Mutational analysis of a nanobody against a Mucilaginibacter DUF4844 protein

A helical glutamate, flanked by other acidic residues and lying near a phenylalanine and a tyrosine, marks the binding site on the target, a DUF4844 domain-containing protein from Mucilaginibacter sp. The binder is a nanobody (VHH). All structures and binding effects described here are computed, and none has been measured.

Target sequence: MKSLFTLMFIAVMTTVCAQEQSTMKVNPDARQKLSQFIQQSKFDGEPNTSFNGLSNPKLKPQLNALLNLAAKDFLATVSMHPTEKKFQDNIKKGLDRFNTYADELDTEDKERICHYFEELMDCVGLQSSNGLLNKWI

Starting nanobody sequence: QVQLVESGGGLVQPGGSLRLSCAASGFTFSSYSMNWYRQVPGQGLEWVTSISRSGTTYYADSVKGRFTVSRDNPKSTVSLQMNSLKPEDTGVYYCMARNHFLDGVEHWGQGTQVTVSS

The predicted pose of the binder on its target:
Amino acid sequence: MKSLFTLMFIAVMTTVCAQEQSTMKVNPDARQKLSQFIQQSKFDGEPNTSFNGLSNPKLKPQLNALLNLAAKDFLATVSMHPTEKKFQDNIKKGLDRFNTYADELDTEDKERICHYFEELMDCVGLQSSNGLLNKWI
Amino acid sequence: QVQLVESGGGLVQPGGSLRLSCAASGFTFSSYSMNWYRQVPGQGLEWVTSISRSGTTYYADSVKGRFTVSRDNPKSTVSLQMNSLKPEDTGVYYCMARNHFLDGVEHWGQGTQVTVSS
């Protein structure tokens, strides 16, 4: 019963999402998580990963601001008929803002930026970036 | 085989403490965000806390300041320290692993019972 219902539900959701205009089910906690994301310090060294801080630490305020702007784009999408496509457009626009700093970002910096976008996806329950993270790196 | 196994639940008096643990296997733990949810009698499933793959933490307002989530990537475990427990914290606690980088795979545990009662 539950397995058949789950498969039928998944099939219906994928059909609706193919039209790009279907409303996405957003986590009820999305706004709270996005607010916490904006408040947190970013680009600090991390004992649980290989990230030791930005290669150019002076960029921390500017890069933090770009992540917070992406989070605000996500907040606006949460409020106005959210779709997977709109969140994916938010990711593309957000990543494109970092291109101004391309000469100052090494591979480790870029990987960390992508992981912040994964955190934003987790905040709203977005299942897929449609390959945008892999393509940007 | 993918497994998430919660432990550490039990009966505790109001104001007491418990530490839940979730042991993970069958997937690359360090690539996943880890989440705690609880099933509260009469209220459905409720998000409690999350910890990103990098260690960034998020808390529901109802538990902020009382609960602490942490992860140990070498041991493939996520833990939830619960202090100042209240009767409204009673429920079945589930851990859940999510990876948005690879199209949002989710894994759920079977849950552990927490009962806060005098």
């Amino acid at each position: 019963m539950k397995s058949l219902f789950t498969l039928m539900f998944i099939a219906v959701m994928t059909t609706v999402c193919a039209q790009e205009q279907s409303t996405m089910k957003v986590n009820p906690d999305a706004r709270q998580k996005l607010s916490q994301f904006i408040q947190q310090s970013k680009f600090d060294g991390e004992p649980n990963t290989s990230f030791n801080g930005l290669s150019n630490p002076k960029l921390k305020p500017q890069l933090n601001a770009l992540l917070n702007l992406a989070a605000k784009d996500f907040l606006a999408t949460v409020s106005m008929h959210p779709t997977e496509k709109k969140f994916q457009d938010n990711i593309k626009k957000g990543l494109d803002r970092f291109n101004t700093y391309a000469d100052e970002l090494d591979t480790e910096d870029k990987e960390r930026i992508c992981h912040y976008f994964e955190e934003l996806m987790d905040c709203v329950g977005l299942q897929s970036s449609n390959g945008l993270l892999n393509k940007w790196i | 085989q993918v497994q998430l196994v919660e432990s550490g639940g039990g009966l505790v008096q109001p104001g007491g403490s418990l530490r839940l643990s979730c042991a993970a296997s069958g997937f690359t733990f360090s690539s996943y965000s880890m989440n705690w949810y609880r099933q509260v009698p009469g209220q459905g499933l409720e998000w409690v806390t999350s910890i990103s793959r990098s260690g960034t933490t998020y808390y529901a307002d109802s538990v902020k300041g009382r609960f602490t989530v942490s992860r140990d990537n070498p041991k493939s475990t996520v833990s939830l320290q619960m202090n100042s427990l209240k009767p409204e914290d009673t429920g079945v606690y589930y851990c859940m692993a999510r990876n948005h980088f690879l199209d949002g795979v989710e894994h759920w545990g079977q849950g552990t019972q927490v009962t806060v009662s005098s």

Residues are numbered sequentially along each chain, without an antibody numbering scheme. The glutamate is target Glu119, and its acidic neighbours are Glu118 and Asp122. In the starting model, the nanobody's CDR2 loop bridges their helix and another bearing target Lys33, Gln36 and Phe37, while CDR3 reaches towards target Leu126 and Gln127. Each variant carries one mutation and is compared with the parent sequence, meaning the best design up to that point.

1. Ser52Gly, in CDR2, gives a poorer predicted binder. The parent's serine rests against target Glu119 and hydrogen-bonds to it. Glycine has no side chain to do either and also makes the backbone more flexible. The variant cannot be placed reliably on the target, so the lost hydrogen bond is a plausible but unconfirmed cause. Ser52 is retained.

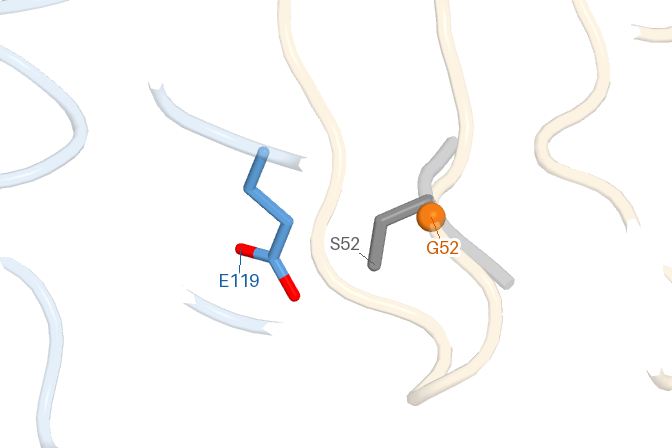
Ser52Gly beside target Glu119, with the old side chain in gray, the new residue in orange and the target in blue. In every panel, a dashed line is a polar contact in that particular model; the description keeps to bonds found in a majority of the models.

2. With Tyr58Phe, also in CDR2, computed binding goes down. The tyrosine packs against target Lys33, Gln36, Phe37 and Cys123 and forms a hydrogen bond to Glu119. Phenylalanine keeps the ring but lacks the hydroxyl, and its binding geometry is uncertain. Because the hydroxyl is the only chemical difference, the result suggests that ring packing needs the support of this polar link. The mutation is discarded.

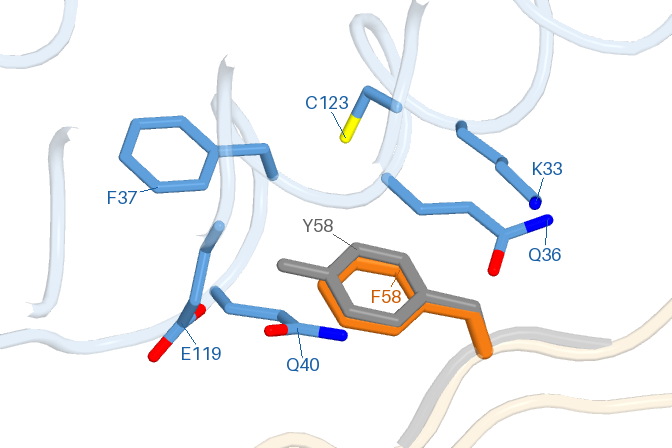
Tyr58Phe laid onto the parent's pose, with target Lys33, Gln36, Phe37, Gln40, Glu119 and Cys123.

3. The CDR3 mutation His100Tyr decreases predicted affinity. Histidine lies against target Met121 and Asp122, with hydrogen bonds to Asp122 and to the backbone of Leu126. Tyrosine is longer and has a single polar group at its tip, so it probably cannot reproduce the arrangement made by the compact imidazole ring. No dependable model of the complex emerges, and the parent sequence is unchanged.

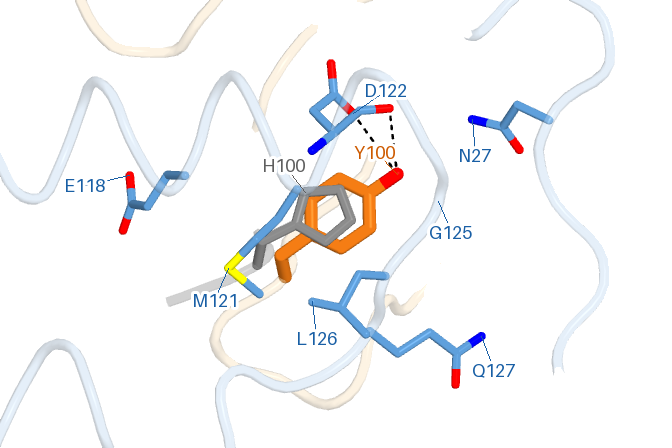
His100Tyr among target residues including Glu118, Met121, Asp122, Leu126 and Gln127.

4. Arg53Asn, in CDR2, is expected to be a weaker binder. The arginine lies along target His115 and forms a salt bridge with Glu118. Asparagine is shorter and neutral, and so probably gives up both reach and charge complementarity with this acidic helix. The variant's position on the target is poorly defined, and the two effects cannot be separated. Arg53 stays.

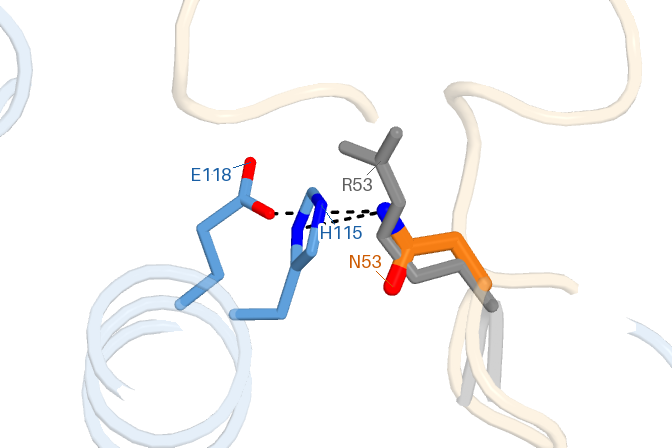
Arg53Asn with target His115 and Glu118.

5. For His100Leu, computed binding falls below that of the parent sequence. Leucine is close to histidine in size but cannot make its hydrogen bonds to target Asp122 and the Leu126 backbone, and it yields no trustworthy bound structure. Taken with the tyrosine variant, this suggests that the position suits a compact, polar ring, with neither aromatic character nor similar bulk being sufficient. Histidine is kept.

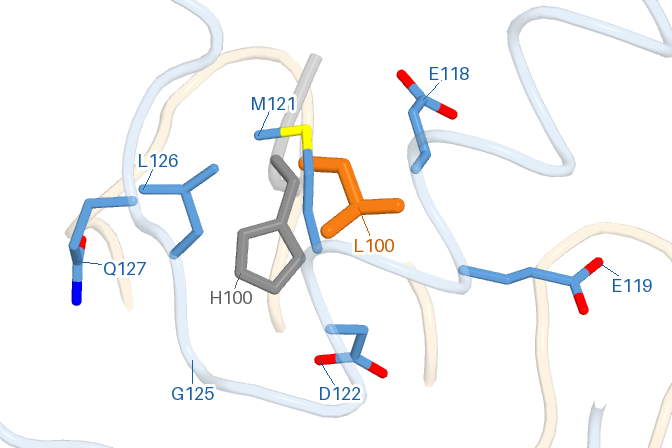
His100Leu superimposed on the parent's pose, near target Met121, Asp122, Leu126 and Gln127.

6. Thr57Lys, in CDR2, increases predicted affinity. Both threonine and lysine hydrogen-bond to target Gln40 through their backbone, and the new side chain gains no direct partner, so the contacts do not explain the result. A longer-range attraction between the added positive charge and the acidic part of the site is one possibility. The Lys57 variant becomes the parent sequence.

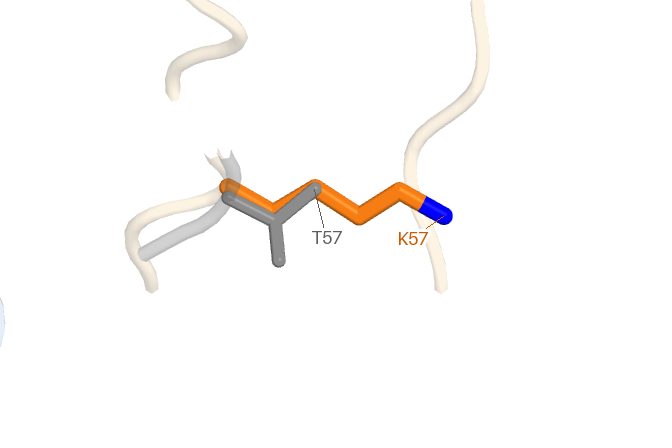
Thr57Lys, with no target residue close enough to be drawn.

7. Gly104Leu, in CDR3, produces a poorer predicted binder. The glycine forms a backbone-to-backbone hydrogen bond with target Gln127. Leucine could make that bond in principle, but it adds bulk and restricts the backbone angles available to the loop. Crowding or a changed loop shape may be responsible, although the bound arrangement is too uncertain to tell. The parent sequence keeps Gly104.

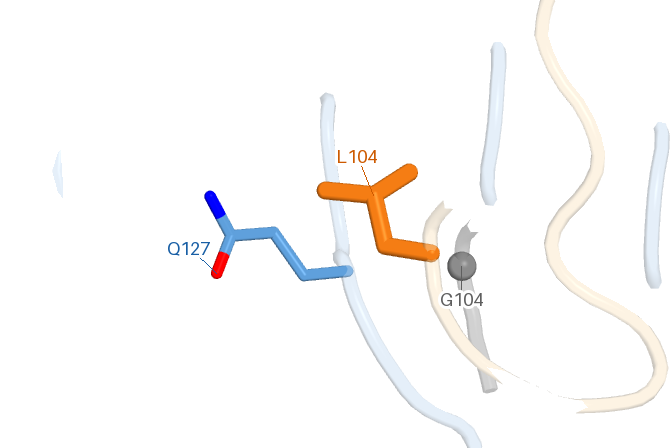
Gly104Leu next to target Gln127.

8. With Thr56Leu, in CDR2, computed binding goes up sharply. Threonine packs only against target Gln40, whereas leucine also reaches Phe37, Lys42 and Tyr116. The aromatic rings and the aliphatic portions of glutamine and lysine offer a surface well suited to a longer nonpolar side chain, and covering it is the likely source of the gain. Nearby, nanobody Ser54 now touches target Tyr116, and nanobody Phe101 gains packing on target Glu118. The gain comes despite the loss of hydrogen bonds from nanobody Ser33, Ser54 and the His100 backbone to target Asp122, Arg112 and Glu118, respectively. Leu56 joins Lys57 in the parent sequence.

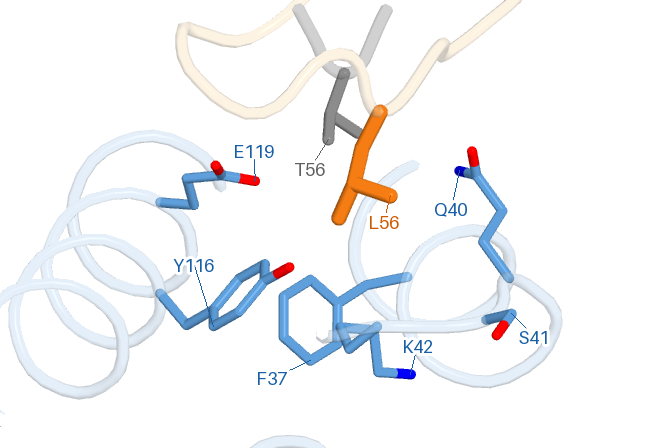
Thr56Leu with target Phe37, Gln40, Ser41, Lys42, Tyr116 and Glu119.

9. Ser52Arg is expected to be a much weaker binder. In place of the serine's contacts with target Glu119, the arginine forms salt bridges with target Asp106 and Asp109, packs against Asp106 and Glu108, and hydrogen-bonds to the backbone of target Gly53. These partners belong to a different binding pose. The long, charged side chain apparently does not suit the original interface despite the acidic residues there, and its new salt bridges do not compensate. The variant is set aside.

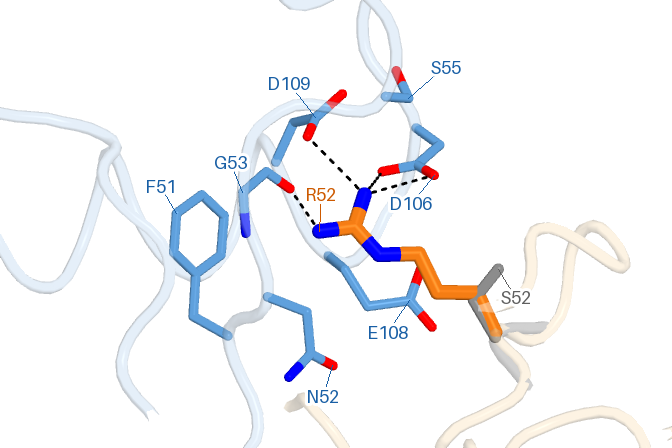
Ser52Arg with the parent laid onto the variant's pose, showing target residues including Gly53, Asp106, Glu108 and Asp109.

10. Predicted affinity decreases steeply with Tyr58Leu. Leucine lacks both the flat ring that lies against target Lys33, Gln36, Phe37 and Cys123 and the hydroxyl that can pair with Glu119. The variant has no well-defined placement on the target. As with phenylalanine, a purely nonpolar side chain seems inadequate here, and Tyr58 remains.

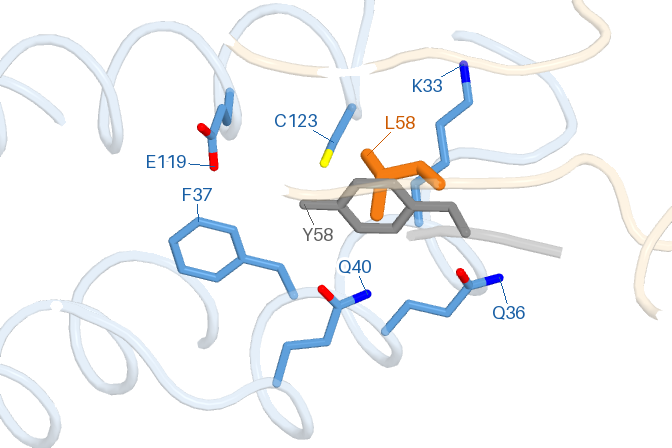
Tyr58Leu surrounded by target Lys33, Gln36, Phe37, Gln40, Glu119 and Cys123.

11. Tyr58Gln is a far poorer predicted binder than the parent sequence. Glutamine still packs on target Lys33 and Gln36 and adds a hydrogen bond to the Lys33 backbone, but it loses tyrosine's contacts with Phe37, Cys123 and Glu119. Elsewhere, nanobody Ser33 regains its hydrogen bond to target Asp122 and Phe101 meets target Asn134, while Leu56 and His100 lose their packing on target Lys42 and Gln127, respectively. The substitutions at position 58 together suggest that ring and hydroxyl are both needed to span the two helices. Tyrosine is retained.

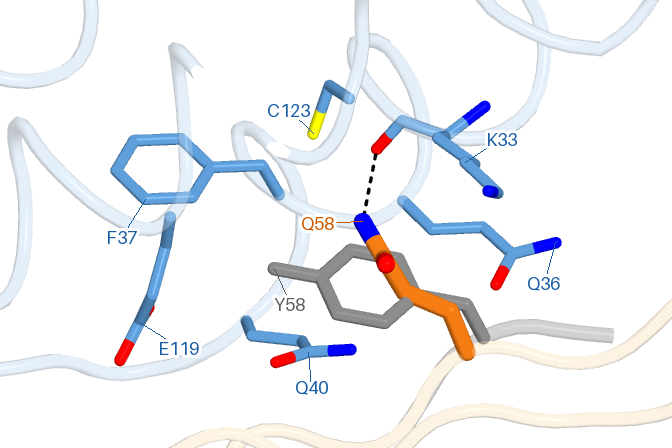
Tyr58Gln with target Lys33, Gln36, Phe37, Gln40, Glu119 and Cys123.

12. Under Leu56Arg, computed binding goes down by a large margin. Arginine would bring a bulky, charged group to the place where leucine covers target Phe37, Gln40, Lys42 and Tyr116. The cost of burying that charge and repulsion from Lys42 are both reasonable explanations, but there is no reliable structure against which to check them. The mutation is not carried forward.

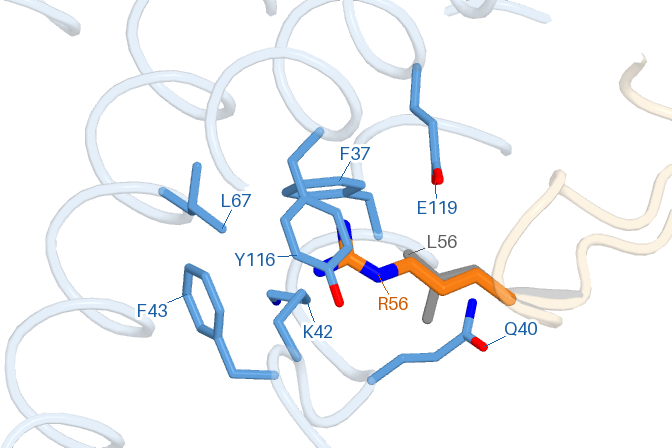
Leu56Arg laid onto the parent's pose, among target residues including Phe37, Gln40, Lys42, Tyr116 and Glu119.

13. Leu56Ile greatly decreases predicted affinity. Isoleucine keeps the packing on target Gln40, Lys42 and Tyr116 and also touches Glu119, but it no longer contacts Phe37. The two isomers have similar size and hydrophobicity, which points to shape as the cause. Isoleucine branches next to the backbone, as the original threonine does, and neither reaches Phe37, whereas leucine branches one carbon further out. The parent sequence keeps Leu56.

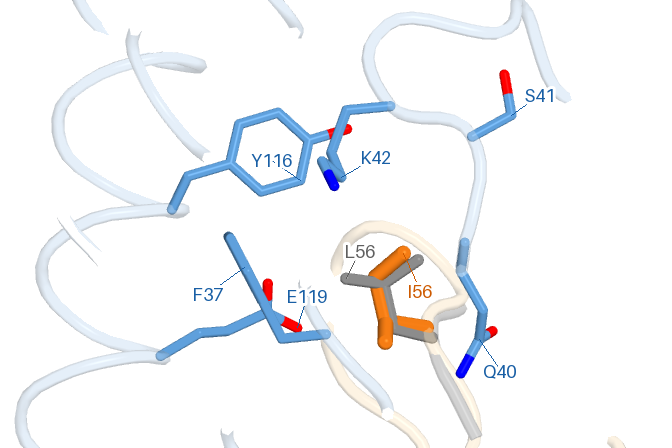
Leu56Ile with target Phe37, Gln40, Ser41, Lys42, Tyr116 and Glu119.

14. Arg98Ala, in CDR3, leaves computed binding essentially unchanged. Although this arginine forms a salt bridge with target Asp122 in the starting model, it only grazes Asp122 and Gln127 in the current parent sequence. Alanine makes no persistent contact with the target, and nanobody Ser54 gains a backbone hydrogen bond to target Glu119. The arginine therefore appears to contribute little in this background. With no clear advantage to the mutation, Arg98 stays.

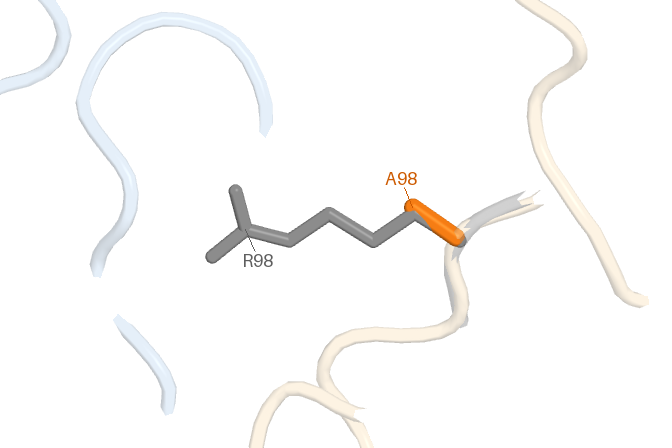
Arg98Ala with the parent laid onto the variant's pose and no target residue near enough to be drawn.

15. Ser52Tyr gives a better predicted binder. Tyrosine gives up serine's hydrogen bond to target Glu119 but still packs against that residue, extends the packing to Asp122, and hydrogen-bonds to both Lys33 and Asp122. Its hydroxyl can donate and accept hydrogen bonds, which suits a position between a basic and an acidic residue. This link between the helices, from a neutral side chain, may explain why tyrosine is favored where glycine and arginine are not. Elsewhere, nanobody Pro74 gains packing on target Asn48, and Arg98 comes close to the like-charged target Lys33. Nanobody Tyr58 loses contact with target Cys123, and His100 loses its packing and hydrogen bond with target Asp122. Tyr52 is carried forward.

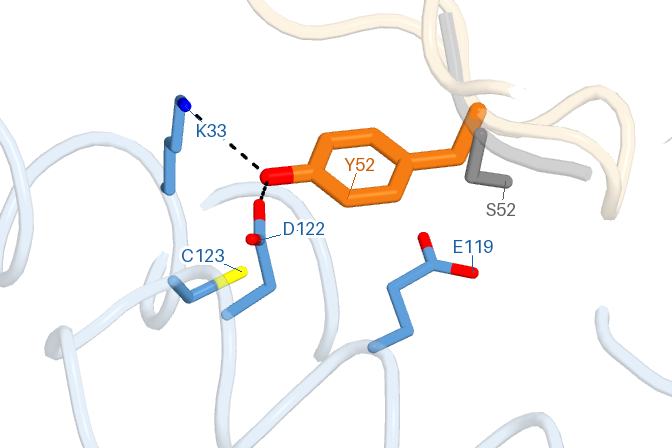
Ser52Tyr with target Lys33, Glu119, Asp122 and Cys123.

The best design overall combines Ser52Tyr, Thr56Leu and Thr57Lys, all in CDR2. It is expected to be a much stronger binder than the starting nanobody, and its interface is modelled with confidence.

Final nanobody sequence: QVQLVESGGGLVQPGGSLRLSCAASGFTFSSYSMNWYRQVPGQGLEWVTSIYRSGLKYYADSVKGRFTVSRDNPKSTVSLQMNSLKPEDTGVYYCMARNHFLDGVEHWGQGTQVTVSS

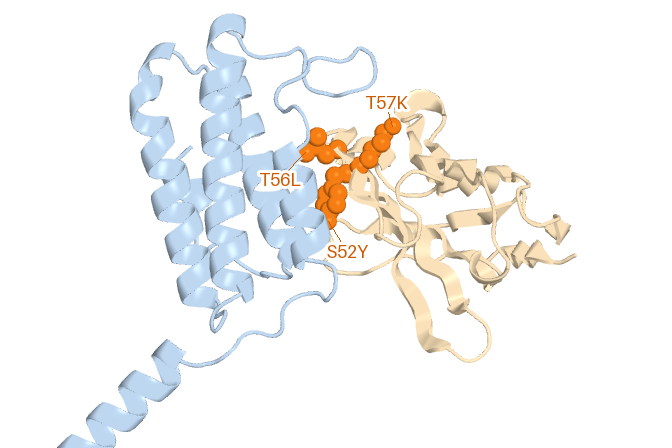
The whole final complex, with the target in pale blue, the nanobody in pale orange and the side chains that differ from the start as orange spheres.

The predictions favor a binder whose CDR2 spans both target helices with closely fitting side chains. Nanobody position 56 suits leucine, which covers target Phe37, Gln40, Lys42 and Tyr116. Positions 52 and 58 suit tyrosines, the first linking target Lys33 to Asp122 and the second packing on Lys33, Gln36 and Phe37 while hydrogen-bonding to Glu119. Arginine is preferred at 53, against target His115, and lysine at 57, for reasons the contacts leave open. In CDR3, the models favor keeping His100, although its partners shift between designs, and Gly104. Position 98 tolerates alanine in the one background tested. Framework residues Trp47 and Asp61 add contacts around target Gln32 but remain untested.

The predictions argue against arginine or a side chain branched next to the backbone at 56, loss of the ring or hydroxyl at 58, and glycine or arginine at 52. They also disfavor asparagine at 53, tyrosine or leucine at 100, and added bulk at 104. Although the site has a prominent acidic patch, computed binding appears to depend more on shape and well-placed hydroxyl groups than on added positive charge alone.